# One acid, one strand, two helices: fitting an antibody Fv to dynein light chain

The residue to look at first is a glutamate on a helix of the target, dynein light chain, with an arginine just one turn further along. The target sequence is: MGSSTDRTVTVKSVDMSQEMQSDALEITNRAVEQFTMEKDIAAQIKREFDKKFQPTWHCIVGKSFGSYVTHETRHFIYFYIGNLAVLLFKSG

That glutamate is E26 and the arginine is R30. A binder that brings a positive charge to E26 therefore brings it near R30 as well. Around the pair, the helices offer mostly polar and charged side chains: Q18, Q21, S22, D23 and N29. Next to them runs a strand, V9-T10-V11, with two greasy valines and a backbone that can hydrogen-bond. The loop residues R7 and T8 lead into it.

The binder is an antibody Fv, a VH and a VL domain, and residues are numbered sequentially along each chain. The starting sequence is: VH: QVQLQQSGPDVVRPGVSVKISCKGSGYIFNKLNIHWVKQSHAKSLEWIGVILTAKGEIKYNQKFKGKAAITVDKSSSTAYLELARLTSEDSAIYYCASSYGYSAMEYWGQGTSVTVSS VL: DIVLTQSPATLSVTPGDSVSLSCRASQTVELMLHWYQQKSHESPRLLIKYALKLASGIPSRFSGSGSGTDFTLSINSVETEDFGMYFCQQNYSSPLTFGAGTKLELK

A model of the two together, with the target as the first chain:
Amino acid sequence: MGSSTDRTVTVKSVDMSQEMQSDALEITNRAVEQFTMEKDIAAQIKREFDKKFQPTWHCIVGKSFGSYVTHETRHFIYFYIGNLAVLLFKSG
Amino acid sequence: QVQLQQSGPDVVRPGVSVKISCKGSGYIFNKLNIHWVKQSHAKSLEWIGVILTAKGEIKYNQKFKGKAAITVDKSSSTAYLELARLTSEDSAIYYCASSYGYSAMEYWGQGTSVTVSS
Amino acid sequence: DIVLTQSPATLSVTPGDSVSLSCRASQTVELMLHWYQQKSHESPRLLIKYALKLASGIPSRFSGSGSGTDFTLSINSVETEDFGMYFCQQNYSSPLTFGAGTKLELK
């Protein structure tokens, strides 16, 4: 099967409750539906997480990026939707 | 509200092809993935494949390569499933279903019955 | 291919009963497991997505739990409109696969 675009979600690294993970997947799925620019997708995910789980969340969305972050325990997820990487974490 | 309207039932002879349509409304077509699912005897469900409408990329279940061809007409918001060289094993109900991004199949068409009879 | 095994095959109940339906995956699917209801002569209808999240318009008597390989769909106080087939489906890995279903029927 394998192709250049995989429509499945792949969790690469997680330190987050299962309920919060499922919210991250749903919110991201809606954001990708609403927005085409990666910065707008990231902004929407961050705003929804701040609203539901209180500030301060940070979100990075892109096809290729390096990252080096510090996060609050149990408030970190890094996953792919197809070839789009999503880094979402709380720090503050 | 997302709606998926499929073409009506077909009764066909073995060896011919059939083409099923799935017309969508109430959504941004190029933001959705359209899946095709076969439901045969004993209610079993089999995923045939998906078209990723944003890129036009198609992925097939390997079991259905050579049997099924998925296409889309973006201008009419219509996806198609063509089944080739039909046999009695292809008699089933065929569903189209949409997913939002990388999620579950949120909305389903009403199904199209295909009956292959000699 | 990832095999989803549903049990029991048939569950006979009286309205008002609370029930649980099982779906077991042959390998981890993380949270990428979804539940559908199919009533007689109808299309499947999404009930639960990502193992835990109630789909839009679905009554709160439905709930999902589990992750990895073992998943449960629960119905608190079954209503007569709930009879039909229930399928689990994974989209963790291609090809996407469904369980064979559990039939919920009147006792």
């Amino acid at each position: 099967m394998g192709s250049s675009t995989d429509r499945t979600v792949t969790v690469k690294s997680v330190d987050m409750s299962q309920e919060m993970q499922s919210d991250a997947l749903e919110i991201t799925n809606r954001a990708v539906e609403q927005f085409t620019m990666e910065k707008d997708i990231a902004a929407q995910i961050k705003r929804e997480f701040d609203k539901k789980f209180q500030p301060t969340w940070h979100c990075i969305v892109g096809k290729s990026f390096g990252s080096y972050v510090t996060h609050e325990t149990r408030h970190f997820i890094y996953f792919y939707i197809g070839n789009l990487a999503v880094l979402l974490f709380k720090s503050g | 509200q997302v709606q998926l309207q499929q073409s009506g039932p077909d009764v066909v002879r073995p060896g011919v092809s059939v083409k099923i349509s799935c017309k969508g409304s109430g959504y941004i077509f190029n933001k959705l993935n359209i899946h095709w699912v076969k439901q045969s005897h004993a209610k079993s469900l089999e995923w045939i494949g998906v078209i990723l409408t944003a890129k036009g990329e198609i992925k097939y279940n390997q079991k259905f390569k050579g049997k099924a061809a998925i296409t889309v007409d973006k201008s009419s918001s219509t996806a198609y499933l063509e089944l080739a060289r039909l046999t009695s094993e292809d008699s089933a109900i065929y569903y189209c279903a949409s997913s939002y991004g990388y999620s579950a199949m949120e909305y389903w068409g009403q199904g199209t019955s295909v009956t292959v009879s000699s | 291919d990832i095999v989803l095994t549903q049990s029991p095959a048939t569950l006979s109940v009286t309205p008002g009963d609370s029930v649980s339906l099982s779906c077991r995956a042959s390998q981890t699917v993380e949270l990428m497991l979804h539940w559908y209801q199919q009533k007689s002569h109808e299309s499947p209808r999404l009930l639960i997505k990502y193992a835990l999240k109630l789909a839009s318009g679905i009554p709160s008597r439905f709930s999902g739990s589990g992750s990895g390989t073992d998943f449960t769909l629960s119905i608190n106080s079954v209503e007569t409109e709930d009879f039909g087939m229930y399928f689990c489906q994974q989209n963790y890995s291609s090809p996407l696969t469904f369980g064979a279903g559990t039939k919920l029927e009147l006792k």

In the starting model, VL does most of the work. K49 forms a salt bridge with E26, Y50 packs on S22, L25 and E26, L52 packs on Q18, and K53 forms a salt bridge with D23. In the first VL loop, E30 packs on V11, L31 on Q21 and M32 on V9. VH adds K59, which hydrogen-bonds to the backbone of T5, and Y102, whose own backbone hydrogen-bonds to N29.

The structures here are models, and every effect was worked out by computed scoring of the interface, not by experiment. Each round makes one replacement in the incumbent, the best design so far, and compares the two.

## 1. VL K49R

K49 is a framework residue at the edge of CDR-L2. In the incumbent it forms a salt bridge with E26 while sitting close to the like charge of R30. The replacement keeps the positive charge on a larger head group.

The change is predicted to leave binding about where it was, so the starting design remains the incumbent. R49 keeps the salt bridge with E26 and packs on it too, and the close approach to R30 is no longer seen. Probably what matters most here is the positive charge facing E26, and both side chains supply it.

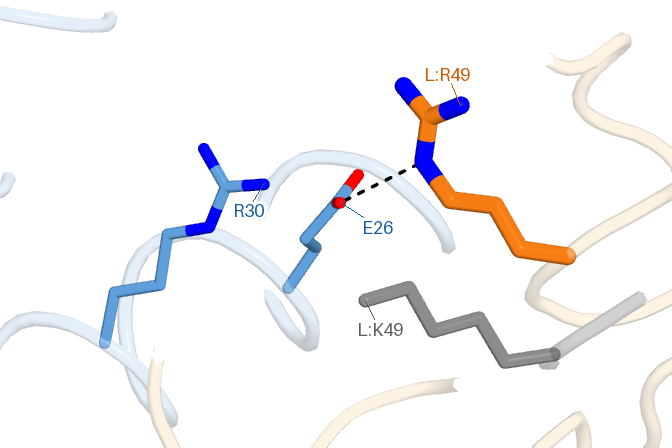
VL K49R, with the old side chain in gray, the new one in orange and target residues E26 and R30 in blue. In every panel, a dashed line is a polar contact in that particular model; the description keeps to bonds found in a majority of the models.

## 2. VL K53Y

K53 sits in CDR-L2, over the helix. It packs on S22 and E26 and forms a salt bridge with D23, with the like charge of K52 nearby. Tyrosine gives up the charge for an aromatic ring.

No real change in affinity is expected, and the incumbent stays. The binder shifts its pose, and Y53 now packs on Q18, Q21, S22 and L25 and hydrogen-bonds to Q21. Elsewhere, E30 and M32 pick up T8 and Y50 picks up V9, while E30 loses V11 and L31 loses Q21. A plausible reading is that the new packing makes up for the lost salt bridge, though the shift blurs any one-to-one comparison.

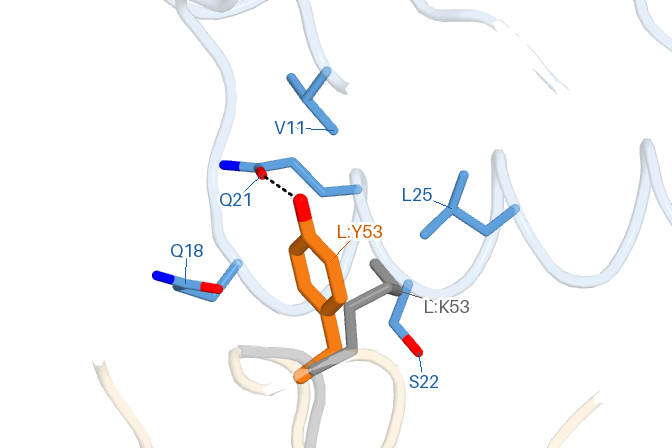
VL K53Y, with the old binder laid onto the new pose and target residues V11, Q18, Q21, S22 and L25 shown.

## 3. VL E30K

E30 is in CDR-L1 and packs on V11 of the strand. The replacement reverses its charge and leaves a side chain of similar length.

This design is expected to be a much weaker binder, and it is set aside. The model finds no placement of the complex that can be trusted, so there are no new contacts to read. The charge reversal is the obvious suspect, but the contacts cannot confirm it.

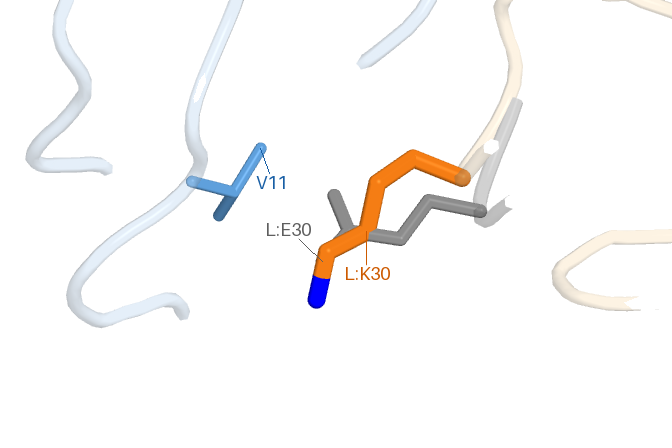
VL E30K, with target residue V11 shown.

## 4. VL S93P

S93 is in CDR-L3 and has no steady contact with the target. Proline removes a small polar side chain and stiffens the backbone.

The replacement is predicted to strengthen binding by a plain margin, and S93P becomes the incumbent. P93 has no steady target contact either. The differences appear at its neighbours: K53 now packs on D23, and Y92, right beside the new proline, packs on V9. Proline's rigidity may hold the loop in a more useful shape, but that is an inference from the residue type, not something the contacts show.

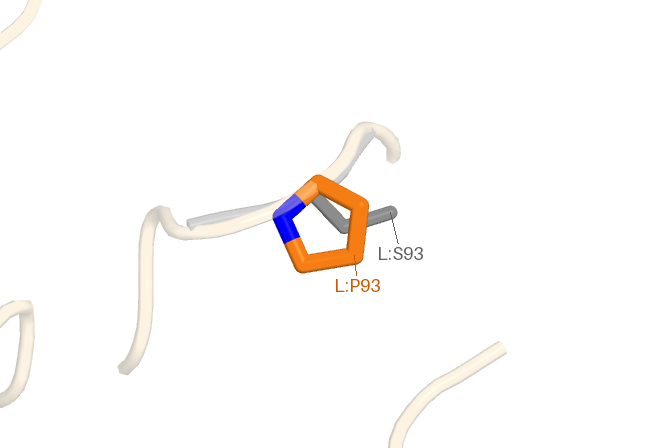
VL S93P, with the old binder laid onto the new pose and no target residue close enough to be drawn.

## 5. VL Y92N

Y92 is the CDR-L3 residue just before the new proline. In the incumbent it packs on T8 and V9 and hydrogen-bonds to the backbone of V9. Asparagine is much smaller and has no ring, but it keeps a polar group that can hydrogen-bond.

Binding is predicted to strengthen by a large margin, and the design carrying both S93P and Y92N is the new incumbent. N92 makes the same listed contacts as the tyrosine did, with T8, V9 and the backbone of V9. What differs lies around it. K59 of VH hydrogen-bonds to the backbone of T5, the backbone of Y102 bonds to N29, and E30 of VL now bonds to the backbone of V11. Only the packing of K53 on D23 drops out. Perhaps the smaller side chain lets the rest of the binder settle closer while still satisfying V9.

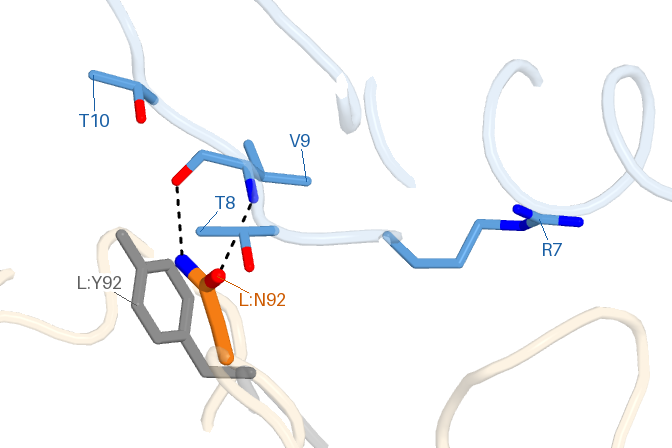
VL Y92N, with target residues R7, T8, V9 and T10 shown.

## 6. VL L52W

L52, in CDR-L2, packs on Q18, E19 and S22 of the target helix. Tryptophan is far bulkier and brings an aromatic ring with a polar NH.

The replacement is predicted to weaken binding, so the incumbent is kept. W52 packs on Q18 and hydrogen-bonds to it, but E19 and S22 are lost from its contacts. E30 gains some packing on T10. The larger side chain seems to fit this patch less well than leucine, trading a spread of contacts for a single partner.

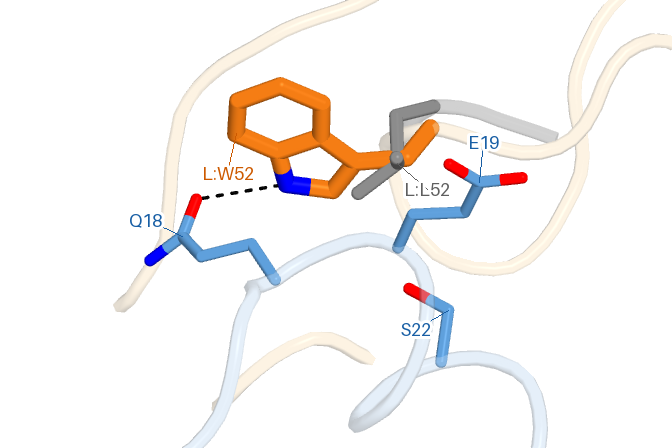
VL L52W, with target residues Q18, E19 and S22 shown.

## 7. VL L96D

L96 lies near the end of CDR-L3 and has no steady contact with the target. Aspartate swaps a greasy side chain for a charged one.

Affinity is expected to be essentially unchanged, and the incumbent holds. D96 does not reach the target either. At a distance, K55 of VH gains packing on E33 while K49 of VL loses its packing on E26. With no direct contact before or after, a small effect is unsurprising.

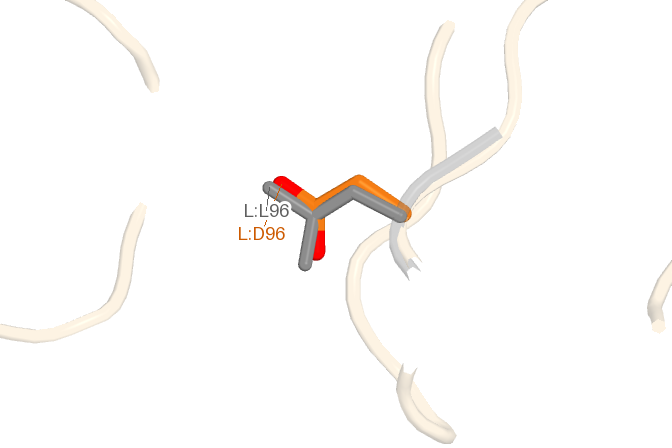
VL L96D, with no target residue close enough to be drawn.

## 8. VH A54K

A54 is in CDR-H2, where it only grazes E33 of the target. Lysine is long and positively charged, and an acid is close by.

Even so, the new design is predicted to bind about as well as the old, and the incumbent stays. K54 packs on Q34, and no salt bridge with E33 appears. E57 of VH gains a hydrogen bond to the backbone of T5, while N92 of VL loses its packing on T8. Those small gains and losses may roughly cancel.

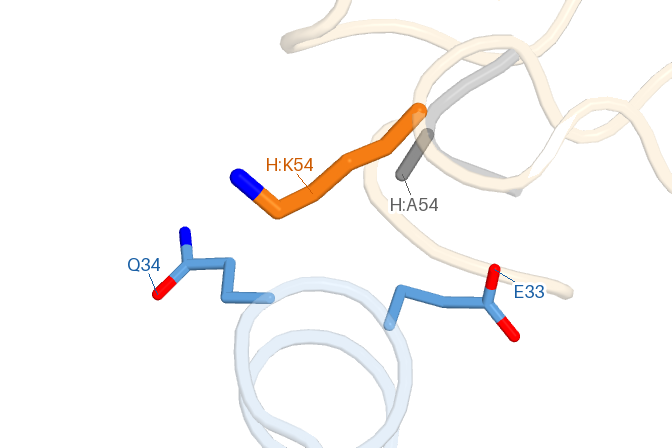
VH A54K, with target residues E33 and Q34 shown.

## 9. VL K53L

This is position 53 again, now in the improved background. K53 packs on S22 and forms salt bridges with both D23 and E26, with K52 still close by. Leucine removes the charge altogether.

The computed result is a near tie, and the incumbent is retained. L53 packs on S22, D23 and E26, and E30 gains packing on T10. Losing two salt bridges might look costly, but the replacement also removes the like charge near K52, and the two effects may offset each other.

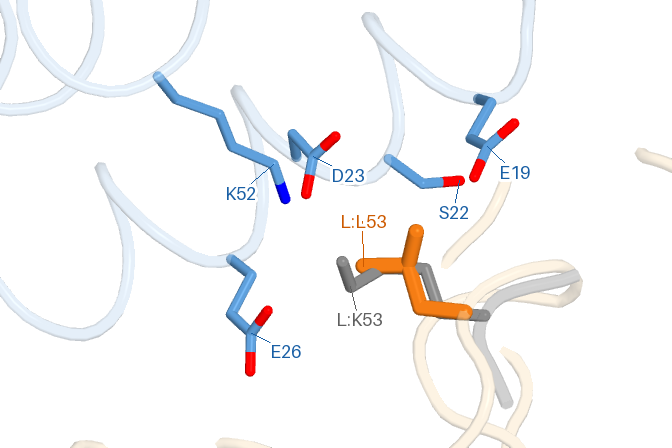
VL K53L, with target residues E19, S22, D23, E26 and K52 shown.

## 10. VL N92Q

N92 packs on T8 and V9 and hydrogen-bonds to the backbone of V9. Glutamine carries the same amide group on a side chain one carbon longer.

This replacement is predicted to reduce affinity, and N92 stays in the incumbent. Q92 keeps every contact listed for N92. Further off, N33 of VH gains a hydrogen bond to E33, while Y102 loses its packing on R7. The extra length may be a poorer fit, but the contacts at position 92 do not show the cost.

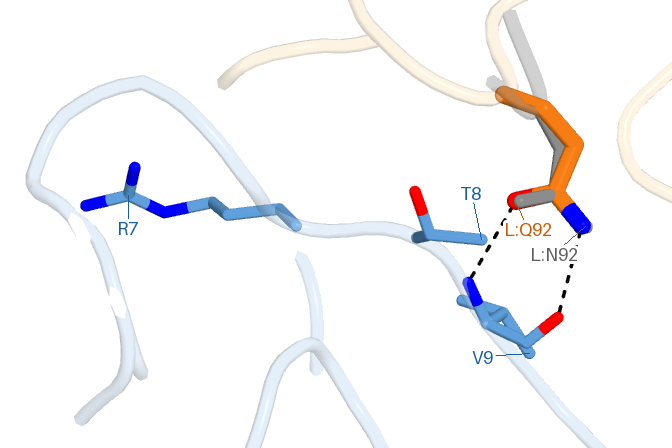
VL N92Q, with target residues R7, T8 and V9 shown.

## 11. VL E30Y

In the present incumbent, E30 packs on V9 and V11 and hydrogen-bonds to the backbone of V11. Tyrosine replaces its charge with a large aromatic ring.

Little or no change in binding is predicted, so the incumbent is not replaced. Y30 packs on V9, T10 and V11, but the hydrogen bond is gone. An aromatic ring suits a strand with two valines, and the added packing probably compensates for the lost bond.

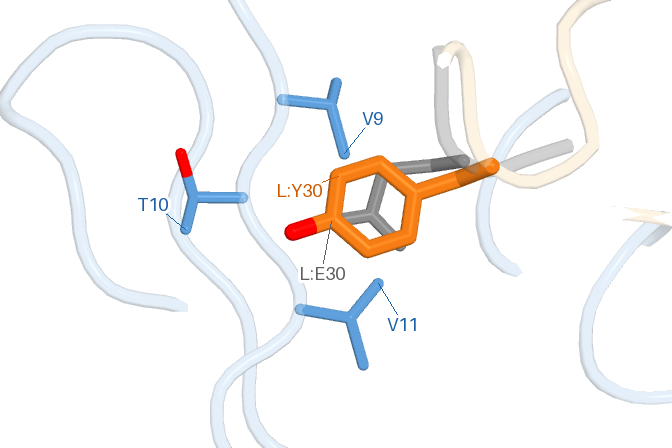
VL E30Y, with target residues V9, T10 and V11 shown.

## 12. VH K59Q

K59, in CDR-H2, packs on T5 and hydrogen-bonds to its backbone. Glutamine is shorter and neutral but can still hydrogen-bond.

The two designs are expected to be equally strong binders, and the incumbent carries on. Q59 keeps the bond to the backbone of T5 and packs on S4 instead of T5. Around it, K55 packs on E33, E57 bonds to the backbone of T5, and Y50 of VL bonds to N29, while the backbone bond from Y102 to N29 is lost. It appears that hydrogen-bonding ability serves here without the charge.

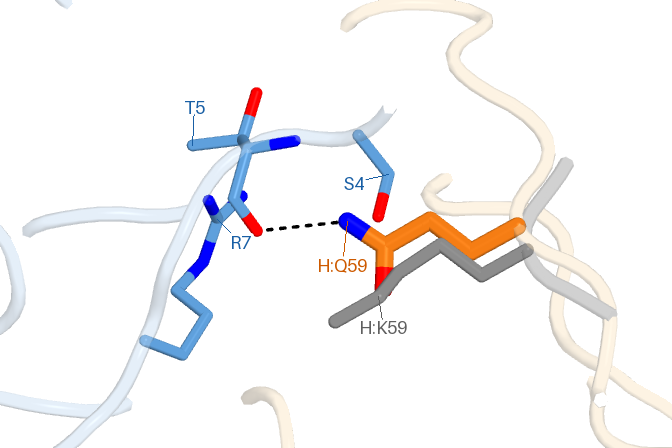
VH K59Q, with target residues S4, T5 and R7 shown.

## 13. VH Y100L

Y100, in CDR-H3, packs on R30 of the target helix. Leucine is smaller and has no ring or hydroxyl.

The prediction shows no meaningful difference in affinity, and the incumbent stands. L100 still packs on R30. In addition, E106 of VH forms a salt bridge with R30, and E57 bonds to the backbone of T5. The ring seems dispensable, since a smaller greasy side chain also covers R30.

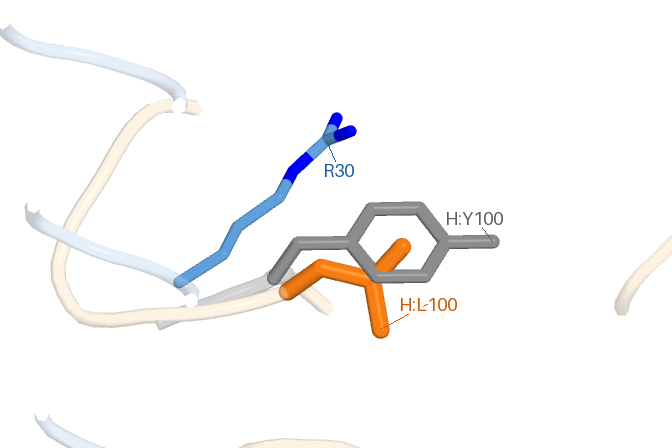
VH Y100L, with target residue R30 shown.

## 14. VL E30K

The charge reversal from round 3 returns, this time with S93P and Y92N in place. E30 now packs on V9 and V11 and hydrogen-bonds to the backbone of V11, so there is more to lose.

It is predicted to weaken binding, and E30 remains in the incumbent. This time the complex can be modelled, and K30 makes only faint contact with V9, T10 and V11. A positive charge finds no partner among those three residues, which probably explains why lysine does poorly where neutral, aromatic tyrosine holds level.

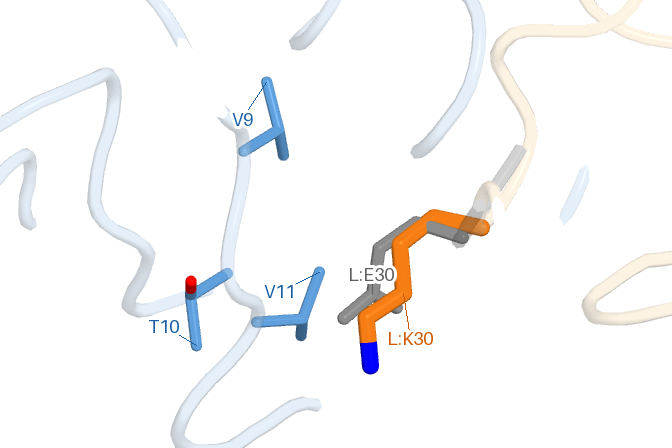
VL E30K, with target residues V9, T10 and V11 shown.

## 15. VL N92D

N92 is tested again, with its packing on T8 and V9 and its hydrogen bond to the backbone of V9. Aspartate has nearly the same size and shape but carries a negative charge.

The design is expected to be a weaker binder, and the incumbent keeps its asparagine. D92 shows the same contacts as N92. The charge is the main difference between the two side chains, so it is the likely cause, although the contacts do not reveal how it acts.

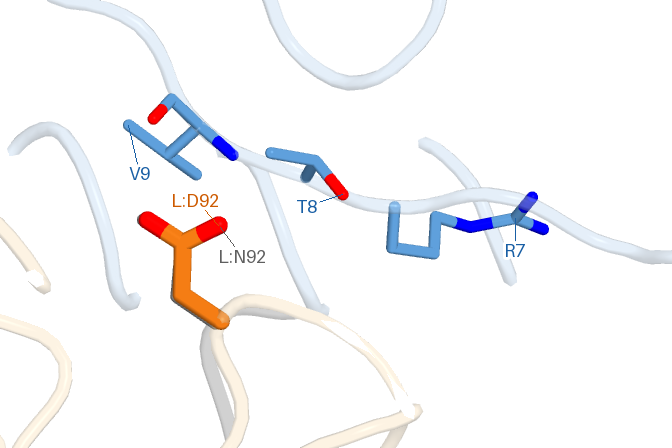
VL N92D, with target residues R7, T8 and V9 shown.

## 16. VH E57Y

E57, in CDR-H2, packs on T5. Tyrosine is larger, aromatic and uncharged.

Predicted binding stays level, and so does the incumbent. Y57 packs on S4 as well as T5, and E30 of VL gains packing on T10. The extra reach brings no clear benefit, perhaps because small, polar S4 gives a ring little to hold.

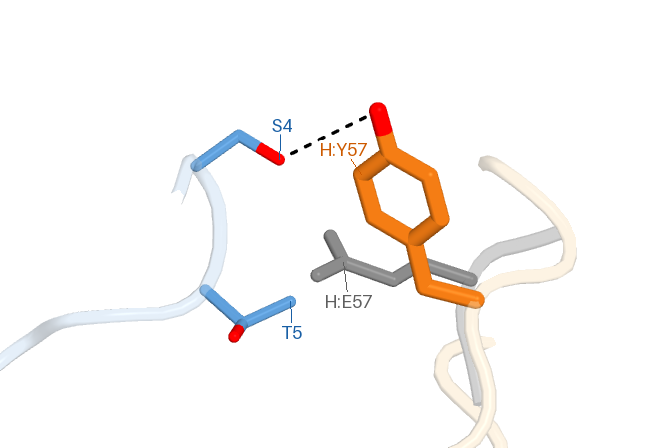
VH E57Y, with target residues S4 and T5 shown.

## 17. VH Y102N

Y102, in CDR-H3, packs on R7, and its backbone hydrogen-bonds to N29. Asparagine gives up the ring for a short polar side chain.

Affinity is expected to stay about the same, and the incumbent is unchanged. N102 hydrogen-bonds to the backbone of R7, while the packing on R7 and the bond to N29 disappear. E30 gains packing on T10. One polar contact seems to stand in for the others.

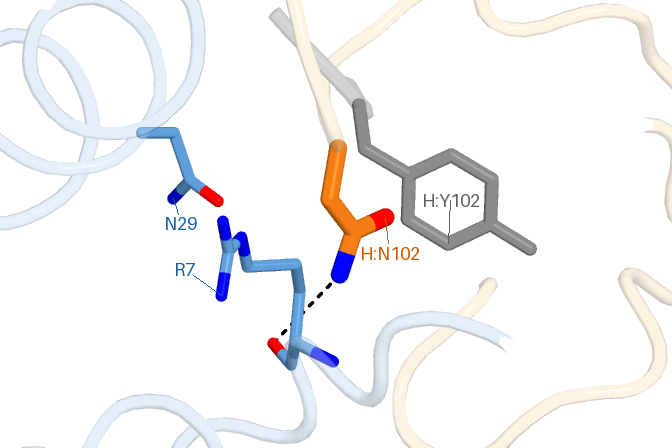
VH Y102N, with target residues R7 and N29 shown.

## The design that comes out ahead

The best design is the starting Fv with two VL replacements, S93P and Y92N. It is predicted to bind far more strongly than the start, and its modelled interface is a confident one. Its sequence is: VH: QVQLQQSGPDVVRPGVSVKISCKGSGYIFNKLNIHWVKQSHAKSLEWIGVILTAKGEIKYNQKFKGKAAITVDKSSSTAYLELARLTSEDSAIYYCASSYGYSAMEYWGQGTSVTVSS VL: DIVLTQSPATLSVTPGDSVSLSCRASQTVELMLHWYQQKSHESPRLLIKYALKLASGIPSRFSGSGSGTDFTLSINSVETEDFGMYFCQQNNPSPLTFGAGTKLELK

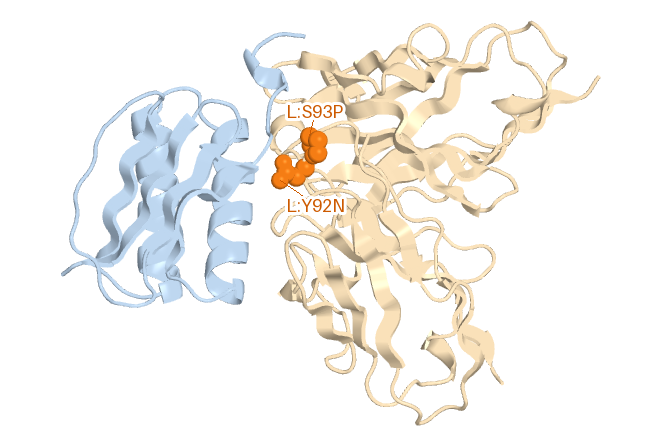
The whole final complex, with the target in pale blue, the binder in pale orange and the side chains that differ from the start as orange spheres.

## What this target wants from a binder

The predictions point to VL as the more sensitive side, and above all to CDR-L3 against T8 and V9. Position 92 favors a small, neutral side chain that can hydrogen-bond to the backbone of V9. Asparagine is predicted to beat tyrosine, glutamine and aspartate there, although all four show the same direct contacts. The lesson is that a contact list can look perfect while size or charge is still wrong. Next door, proline at 93 is favored over serine without touching the target, so a loop residue can matter through its neighbours.

Position 30 faces the valine strand. Glutamate and tyrosine are predicted to do equally well, one with a hydrogen bond to V11 and the other with broader packing. Lysine is the choice to avoid, having done poorly in both backgrounds.

Over the helix, position 52 favors leucine, which spreads across Q18, E19 and S22, over bulky tryptophan. Position 49 wants a positive charge for E26, and lysine and arginine serve alike; nothing neutral or acidic was tried there. Position 53 is more forgiving: lysine can pair with D23 and E26, but leucine does as well in the improved background, and tyrosine did as well in the original one.

The VH positions tested look tolerant. At 59, a side chain that reaches the backbone of T5 is enough, charged or not. At 100, either tyrosine or leucine covers R30. Replacements at 54, 57 and 102 rearrange contacts without a predicted gain, so a new contact there is weak evidence of a better binder. For further designs, the predictions favor keeping N92 and P93, keeping positive charge away from position 30 and extra bulk away from position 52, and using the tolerant VH positions when some other property needs adjusting.